# Design review: a minibinder for a phage head closure protein

The target is a phage head closure protein from Oscillospiraceae, and the sequence used here may be a single domain of it.

Target sequence: MVKDKKIIIYNKTEVQDDIGNWVTAYQPIHPGSLWAYARQLSQKEYFAAGTAGYKEDMQFTVNWRRDIKPGMLIYYRETWYVIDRVDTFEGYKEDLKLFAKEAAQAEIPPADEIVPYGR

The binder is a helical miniprotein of 91 residues.

Starting sequence: SNYYSARDLEEVAELIRKMKVREQARLWRRLKSFLERPGNPEGWIESVKKISPEAKKIGEIFKRIYRKSPEGFMEILKEALKAAEEILAQN

Structure prediction before any mutation:
Amino acid sequence: MVKDKKIIIYNKTEVQDDIGNWVTAYQPIHPGSLWAYARQLSQKEYFAAGTAGYKEDMQFTVNWRRDIKPGMLIYYRETWYVIDRVDTFEGYKEDLKLFAKEAAQAEIPPADEIVPYGR
Amino acid sequence: SNYYSARDLEEVAELIRKMKVREQARLWRRLKSFLERPGNPEGWIESVKKISPEAKKIGEIFKRIYRKSPEGFMEILKEALKAAEEILAQN
């Protein structure tokens, strides 16, 4: 397993605009990009996840970090994914498996709601 | 409500149905956020109008109602939220 793909992980949050109204913002949780292993789930894995109520179609594996949560988004190869499940089966501070579903049209961040890393 | 008619709400719902799914979702999020944490109504209305040509017309309806009654404005926003949720659920 080689982490040879670049991804960006975004948090979905709310911020106040310059007139005090709360608006959605999508902000990276890290600078630049992250190295990830990326693969499509097998039909067996996809079916098993569906039986448990998940509709995941991708696995991304990244180095351990504490700040990845379900509901965050992954941008990979010009496609948005929503993280359904963060899996640590390999143990404490081992690599994280991020199971994600391609974002529906309603879930795609509008370009003007994307903000830079750092705030 | 004495501040808006059933026709006003029907027009808002019809305009929402004409919007693209991504624009409907954006309007829905704006409605949810404002009702949960109200800010500046006129500024918010102007930001809604920028979503699409349909949302511009919706914003004019909201502005007219707001000018008659801030209470009536909040009432139609709650109904618009319900309409947006129902329409998105059908997609």

The site on the target has two parts. A strand-and-loop region presents E14, N21, W22 and T24. A helix-and-loop region presents Q105, a nonpolar patch of A106, I108 and P110, and the acidic pair D112 and E113. The starting binder spans both with helix 2, while the following loop and helix 3 add contacts with the strands.

Every structure and outcome here is computed, with gains and losses judged from predicted interfaces and none measured in the laboratory. Each candidate is made from the incumbent, the best design so far, and compared with it.

## Helix 2 and the following loop

The first candidate carries R26L in helix 2, replacing an arginine that rests against target P110 and forms salt bridges with D112 and E113. The result is a large predicted loss, and the binder has no reliable placement. Leucine could still meet a proline but cannot pair with carboxylates, so the missing charge is the likely cause.

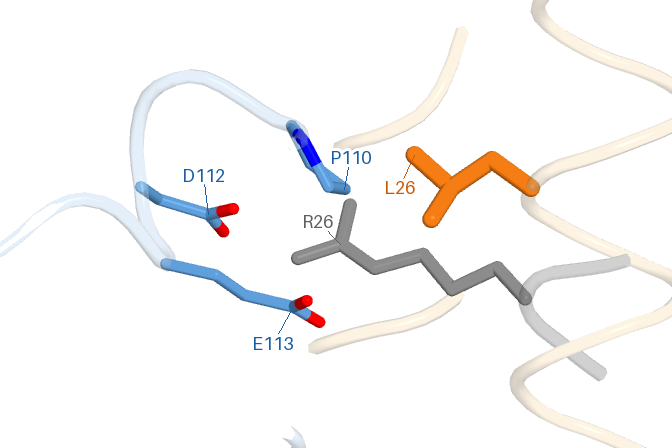
R26L beside target P110, D112 and E113, with the old side chain gray, the new one orange and target residues blue. Dashes in these pictures mark polar contacts in a single prediction; the discussion ignores those that don't recur across predictions.

S33E and G39F come together. Binder S33, in helix 2, hydrogen-bonds to target E14 and lies against W22, while G39 in the loop only grazes target G20 and N21. The pair brings a predicted loss and an uncertain binding geometry. Glutamate may repel E14, and phenylalanine may restrict the loop, but their effects cannot be separated.

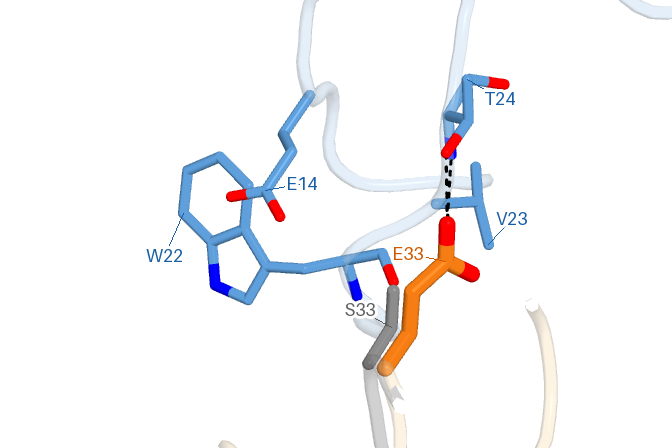
S33E with target E14, W22, V23 and T24.

A25G removes the helix 2 methyl group that sits against target A106. The predicted loss is large, with no dependable model of the complex. Glycine probably both leaves a gap in a close fit and makes the helix less stable.

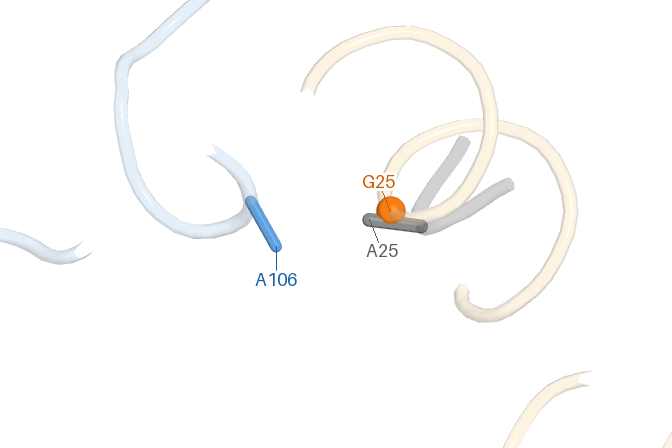
A25G opposite target A106.

The next candidate combines R30M and R37I. Binder R30, in helix 2, brushes target V23 and E113, and loop residue R37 pairs with target E14 while leaning on W22. A large predicted loss follows, and the docking becomes uncertain. Removing two positive charges near acidic residues may explain it, though neither mutation can be blamed alone.

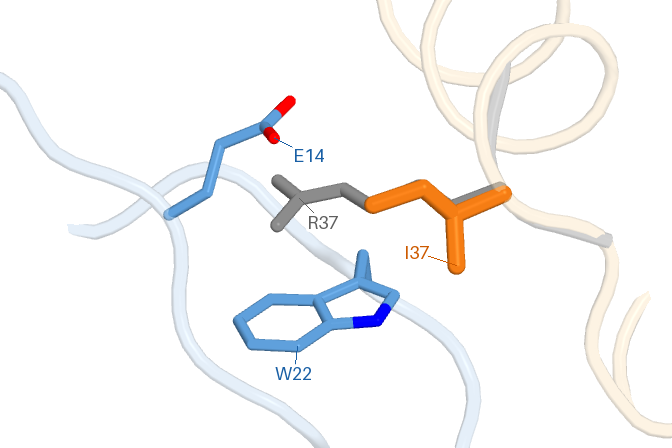
R37I laid onto the earlier design's pose, with target E14 and W22.

R26T and R29I change both helix 2 arginines that form salt bridges to target E113. The first also meets target P110 and D112, and the second touches and hydrogen-bonds to target T24. Together they give a large predicted loss, with no settled complex. Short, beta-branched residues cannot replace those salt bridges and probably suit the helix poorly.

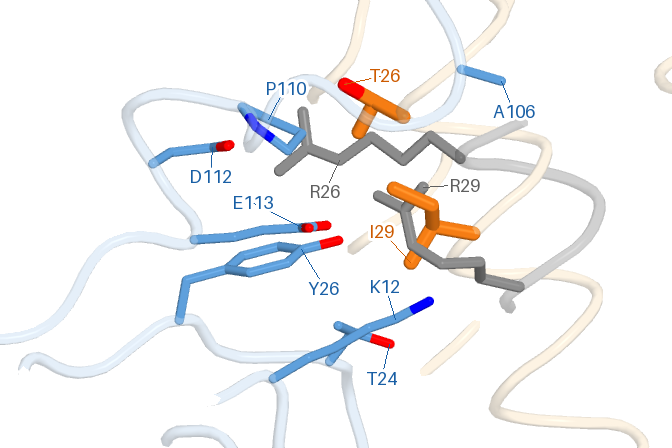
R26T and R29I with target K12, T24, Y26, A106, P110, D112 and E113.

R22L alters a helix 2 arginine that lies along target Q105 and I108 without a salt bridge. It produces a large predicted loss and leaves the binder's position unresolved. Hydrophobicity alone appears insufficient here, and arginine's reach or polar tip may matter.

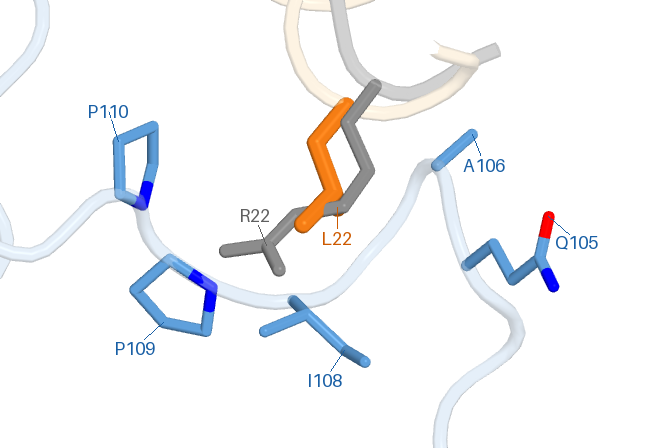
R22L near target Q105, A106, I108, P109 and P110.

R37N changes only the loop arginine that contacts target E14 and W22. This is a large predicted loss, and no trustworthy arrangement emerges. Asparagine, like the earlier isoleucine, is shorter and uncharged, so it may cover the tryptophan ring less well and complement the acidic surroundings poorly.

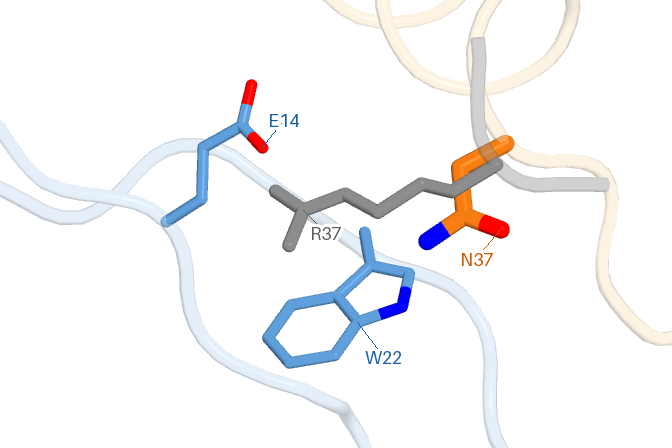
R37N beside target E14 and W22.

R29K keeps the positive charge at the helix 2 position that meets target T24 and E113. The candidate shows a large predicted loss and cannot be placed reliably. Charge is evidently not enough, and arginine's flat guanidinium group may provide packing and hydrogen-bond geometry that lysine lacks. The starting design remains the incumbent.

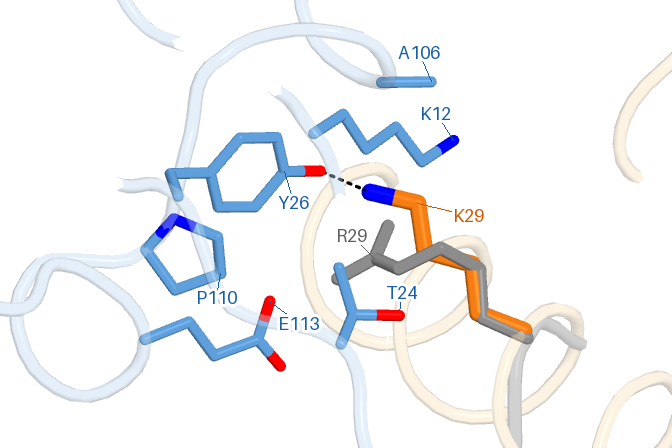
R29K with target K12, T24, Y26, A106, P110 and E113.

## The interface rim and the outer helices

E36M in helix 2 and S47K in helix 3 replace residues with no persistent target contact. The outcome is a predicted gain, and both mutations enter the incumbent. Binder K47 now forms a salt bridge with target D18 and rests against I19, while M36 makes no lasting contact. Meanwhile, binder R29 loses its hydrogen bond to target T24, and binder R37 its salt bridge to target E14, so those bonds seem dispensable in this setting. Lysine's charged tip and nonpolar stem suit the adjacent acidic and hydrophobic residues, but no candidate separates its effect from that of E36M.

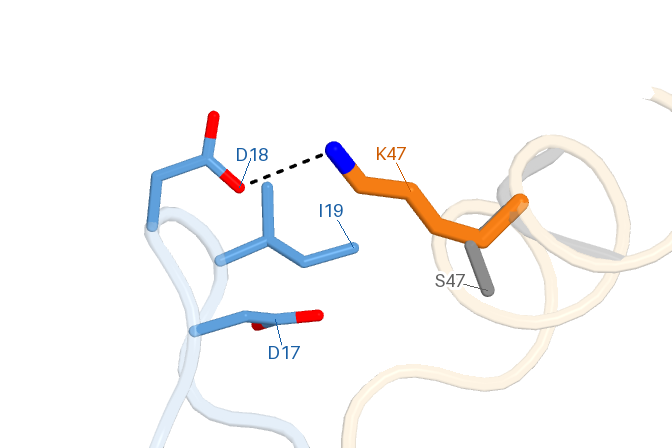
S47K with target D17, D18 and I19.

R67K exchanges one basic residue for another in helix 4, at a position without regular target contact. The prediction is essentially unchanged, and the mutation is not kept. Lysine also stays clear of the target, consistent with a conservative change outside the interface.

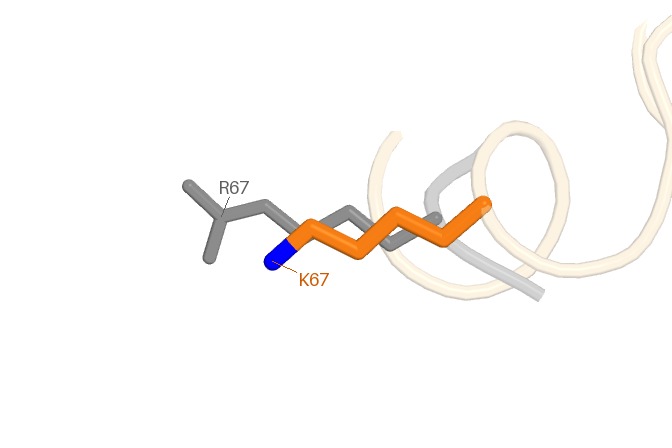
R67K, with no target residue close enough to draw.

R7A shortens a helix 1 side chain that has no stable contact with the target. It yields a predicted gain and is carried forward. Alanine makes no such contact either, so the contacts do not explain the improvement.

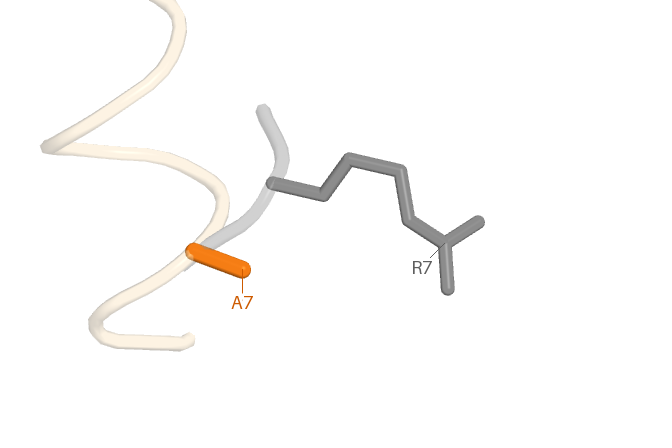
R7A, with no target residue within drawing range.

## The contact face of helix 2

V21I adds a carbon to a binder residue that, in the incumbent, sits against target Q105 and A106. The predicted effect is neutral, so valine stays. Isoleucine keeps both contacts, while neighbouring binder R22 loses the hydrogen bond it now makes to Q105. The extra bulk seems tolerated without offering a net benefit.

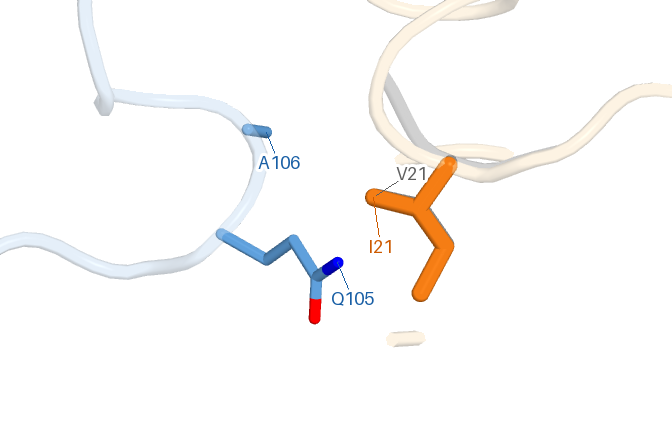
V21I against target Q105 and A106.

R22Y and R29Y introduce two aromatic rings. Binder R22 hydrogen-bonds to target Q105 and touches I108, while binder R29 touches target T24 and pairs with E113. The predicted loss is large, and the complex is poorly defined. Tyrosine cannot make the salt bridge, and rigid rings may fit badly in place of flexible chains, but each mutation's share is unknown.

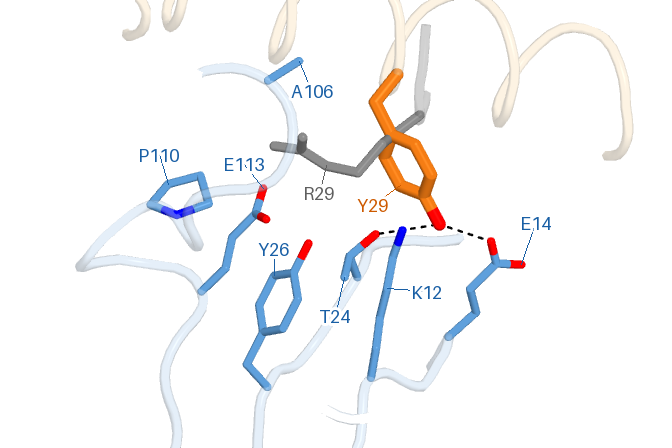
R29Y with target K12, E14, T24, Y26, A106, P110 and E113.

S33N puts an amide in place of the binder hydroxyl that hydrogen-bonds to target E14. A large predicted loss results, with no credible docking. Asparagine can also donate hydrogen bonds, so size or geometry is the likely problem, which would fit the earlier glutamate candidate too.

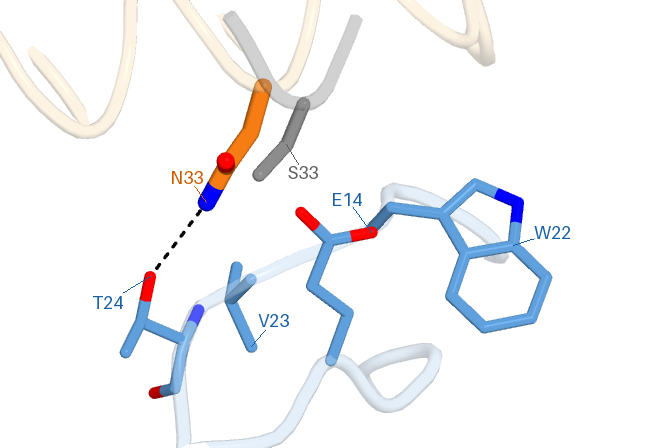
S33N near target E14, W22, V23 and T24.

R22H replaces the binder arginine that reaches target Q105 and I108. It registers as a predicted loss, and histidine holds no consistent contact with the target. Taken with the leucine and tyrosine candidates, this suggests that the position needs a long, flexible side chain with a polar end.

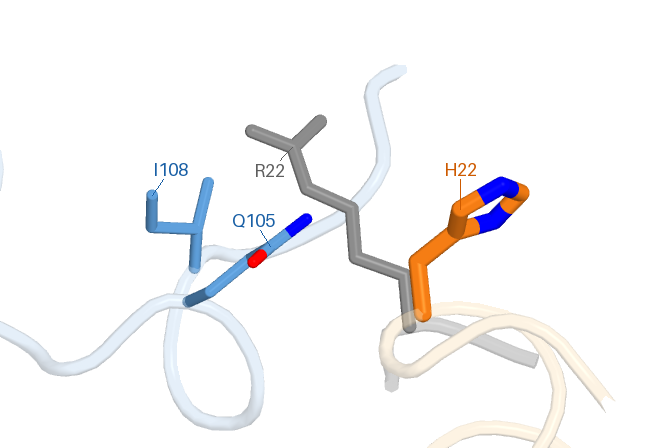
R22H with target Q105 and I108.

## Around the target's strands

N40D adds a negative charge at a binder loop residue that makes a backbone hydrogen bond to target N21. The candidate is predicted to be about level with the incumbent and is not adopted. Aspartate preserves the bond, probably because a backbone interaction depends little on this similarly shaped side chain.

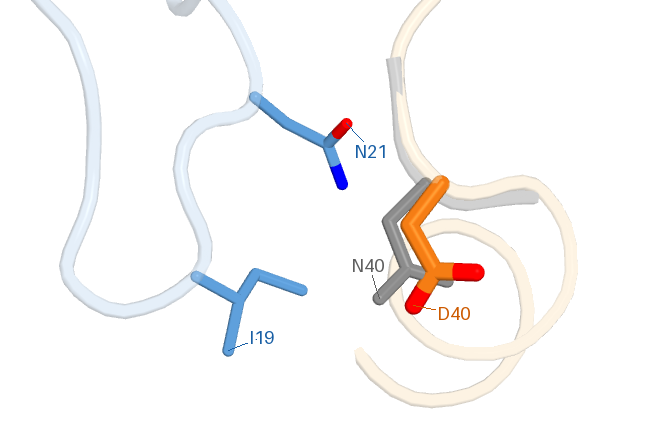
N40D beside target I19 and N21.

R30Y changes a helix 2 arginine that now only skims target D17 and V23. The mutation causes a large predicted loss, leaving no well-defined binding mode. Such light contacts do not explain the size of the effect. Both this and the earlier methionine candidate remove positive charge near an acidic surface, so longer-range attraction may contribute.

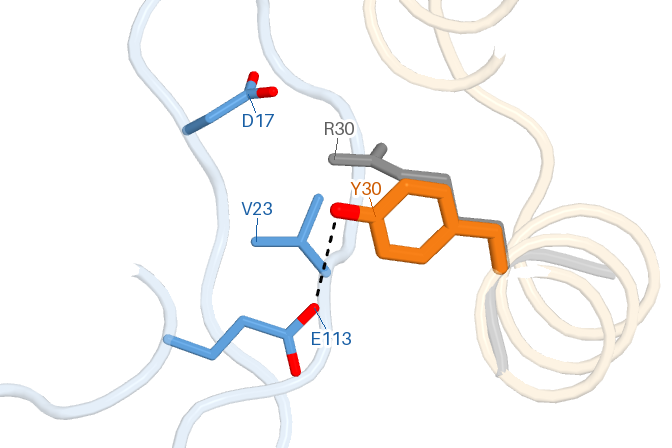
R30Y with target D17, V23 and E113.

P41A replaces a proline at the start of helix 3 that has no sustained target contact. The result is a predicted gain, and the candidate becomes the incumbent. Alanine adds no contact to account for it. A freer backbone might help the adjoining loop settle against the target, but that is conjecture.

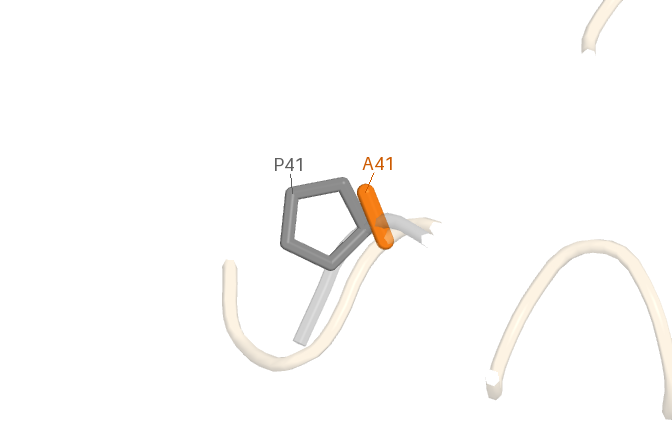
P41A, with no target residue near enough to show.

## The whole interface

The best design carries R7A, E36M, P41A and S47K. It represents a large predicted gain over the start, and its interface is modelled with confidence.

Final sequence: SNYYSAADLEEVAELIRKMKVREQARLWRRLKSFLMRPGNAEGWIEKVKKISPEAKKIGEIFKRIYRKSPEGFMEILKEALKAAEEILAQN

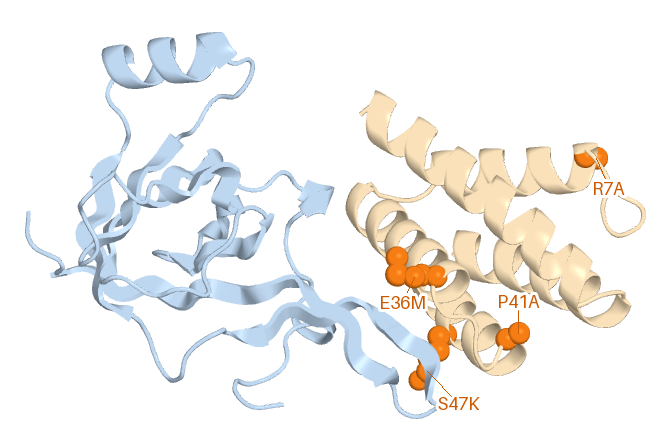
The final complex, with the target pale blue, the binder pale orange and side chains that differ from the start as orange spheres.

The predictions favor an arginine-rich helix spanning both parts of the site. Binder R26 meets target P110, D112 and E113, binder R29 links target T24 and E113, and binder R22 reaches along target Q105 and I108. Among these long side chains, they favor compact ones: alanine at binder position 25 and valine or isoleucine at 21 against target A106, and serine at 33 for target E14.

Beyond that helix, the favored binder keeps R37 against target W22 and a backbone hydrogen bond from position 40, asparagine or aspartate, to target N21. It also places K47, tested only together with M36, against target D18 and I19. Alanines at binder positions 7 and 41 help in the predictions without steady contact.

The predictions argue against glycine at binder position 25, larger residues at 33, and replacing the arginines at 22, 26, 29, 30 or 37. That caution extends to R30 despite its light contact, and to R29 even when lysine preserves the charge.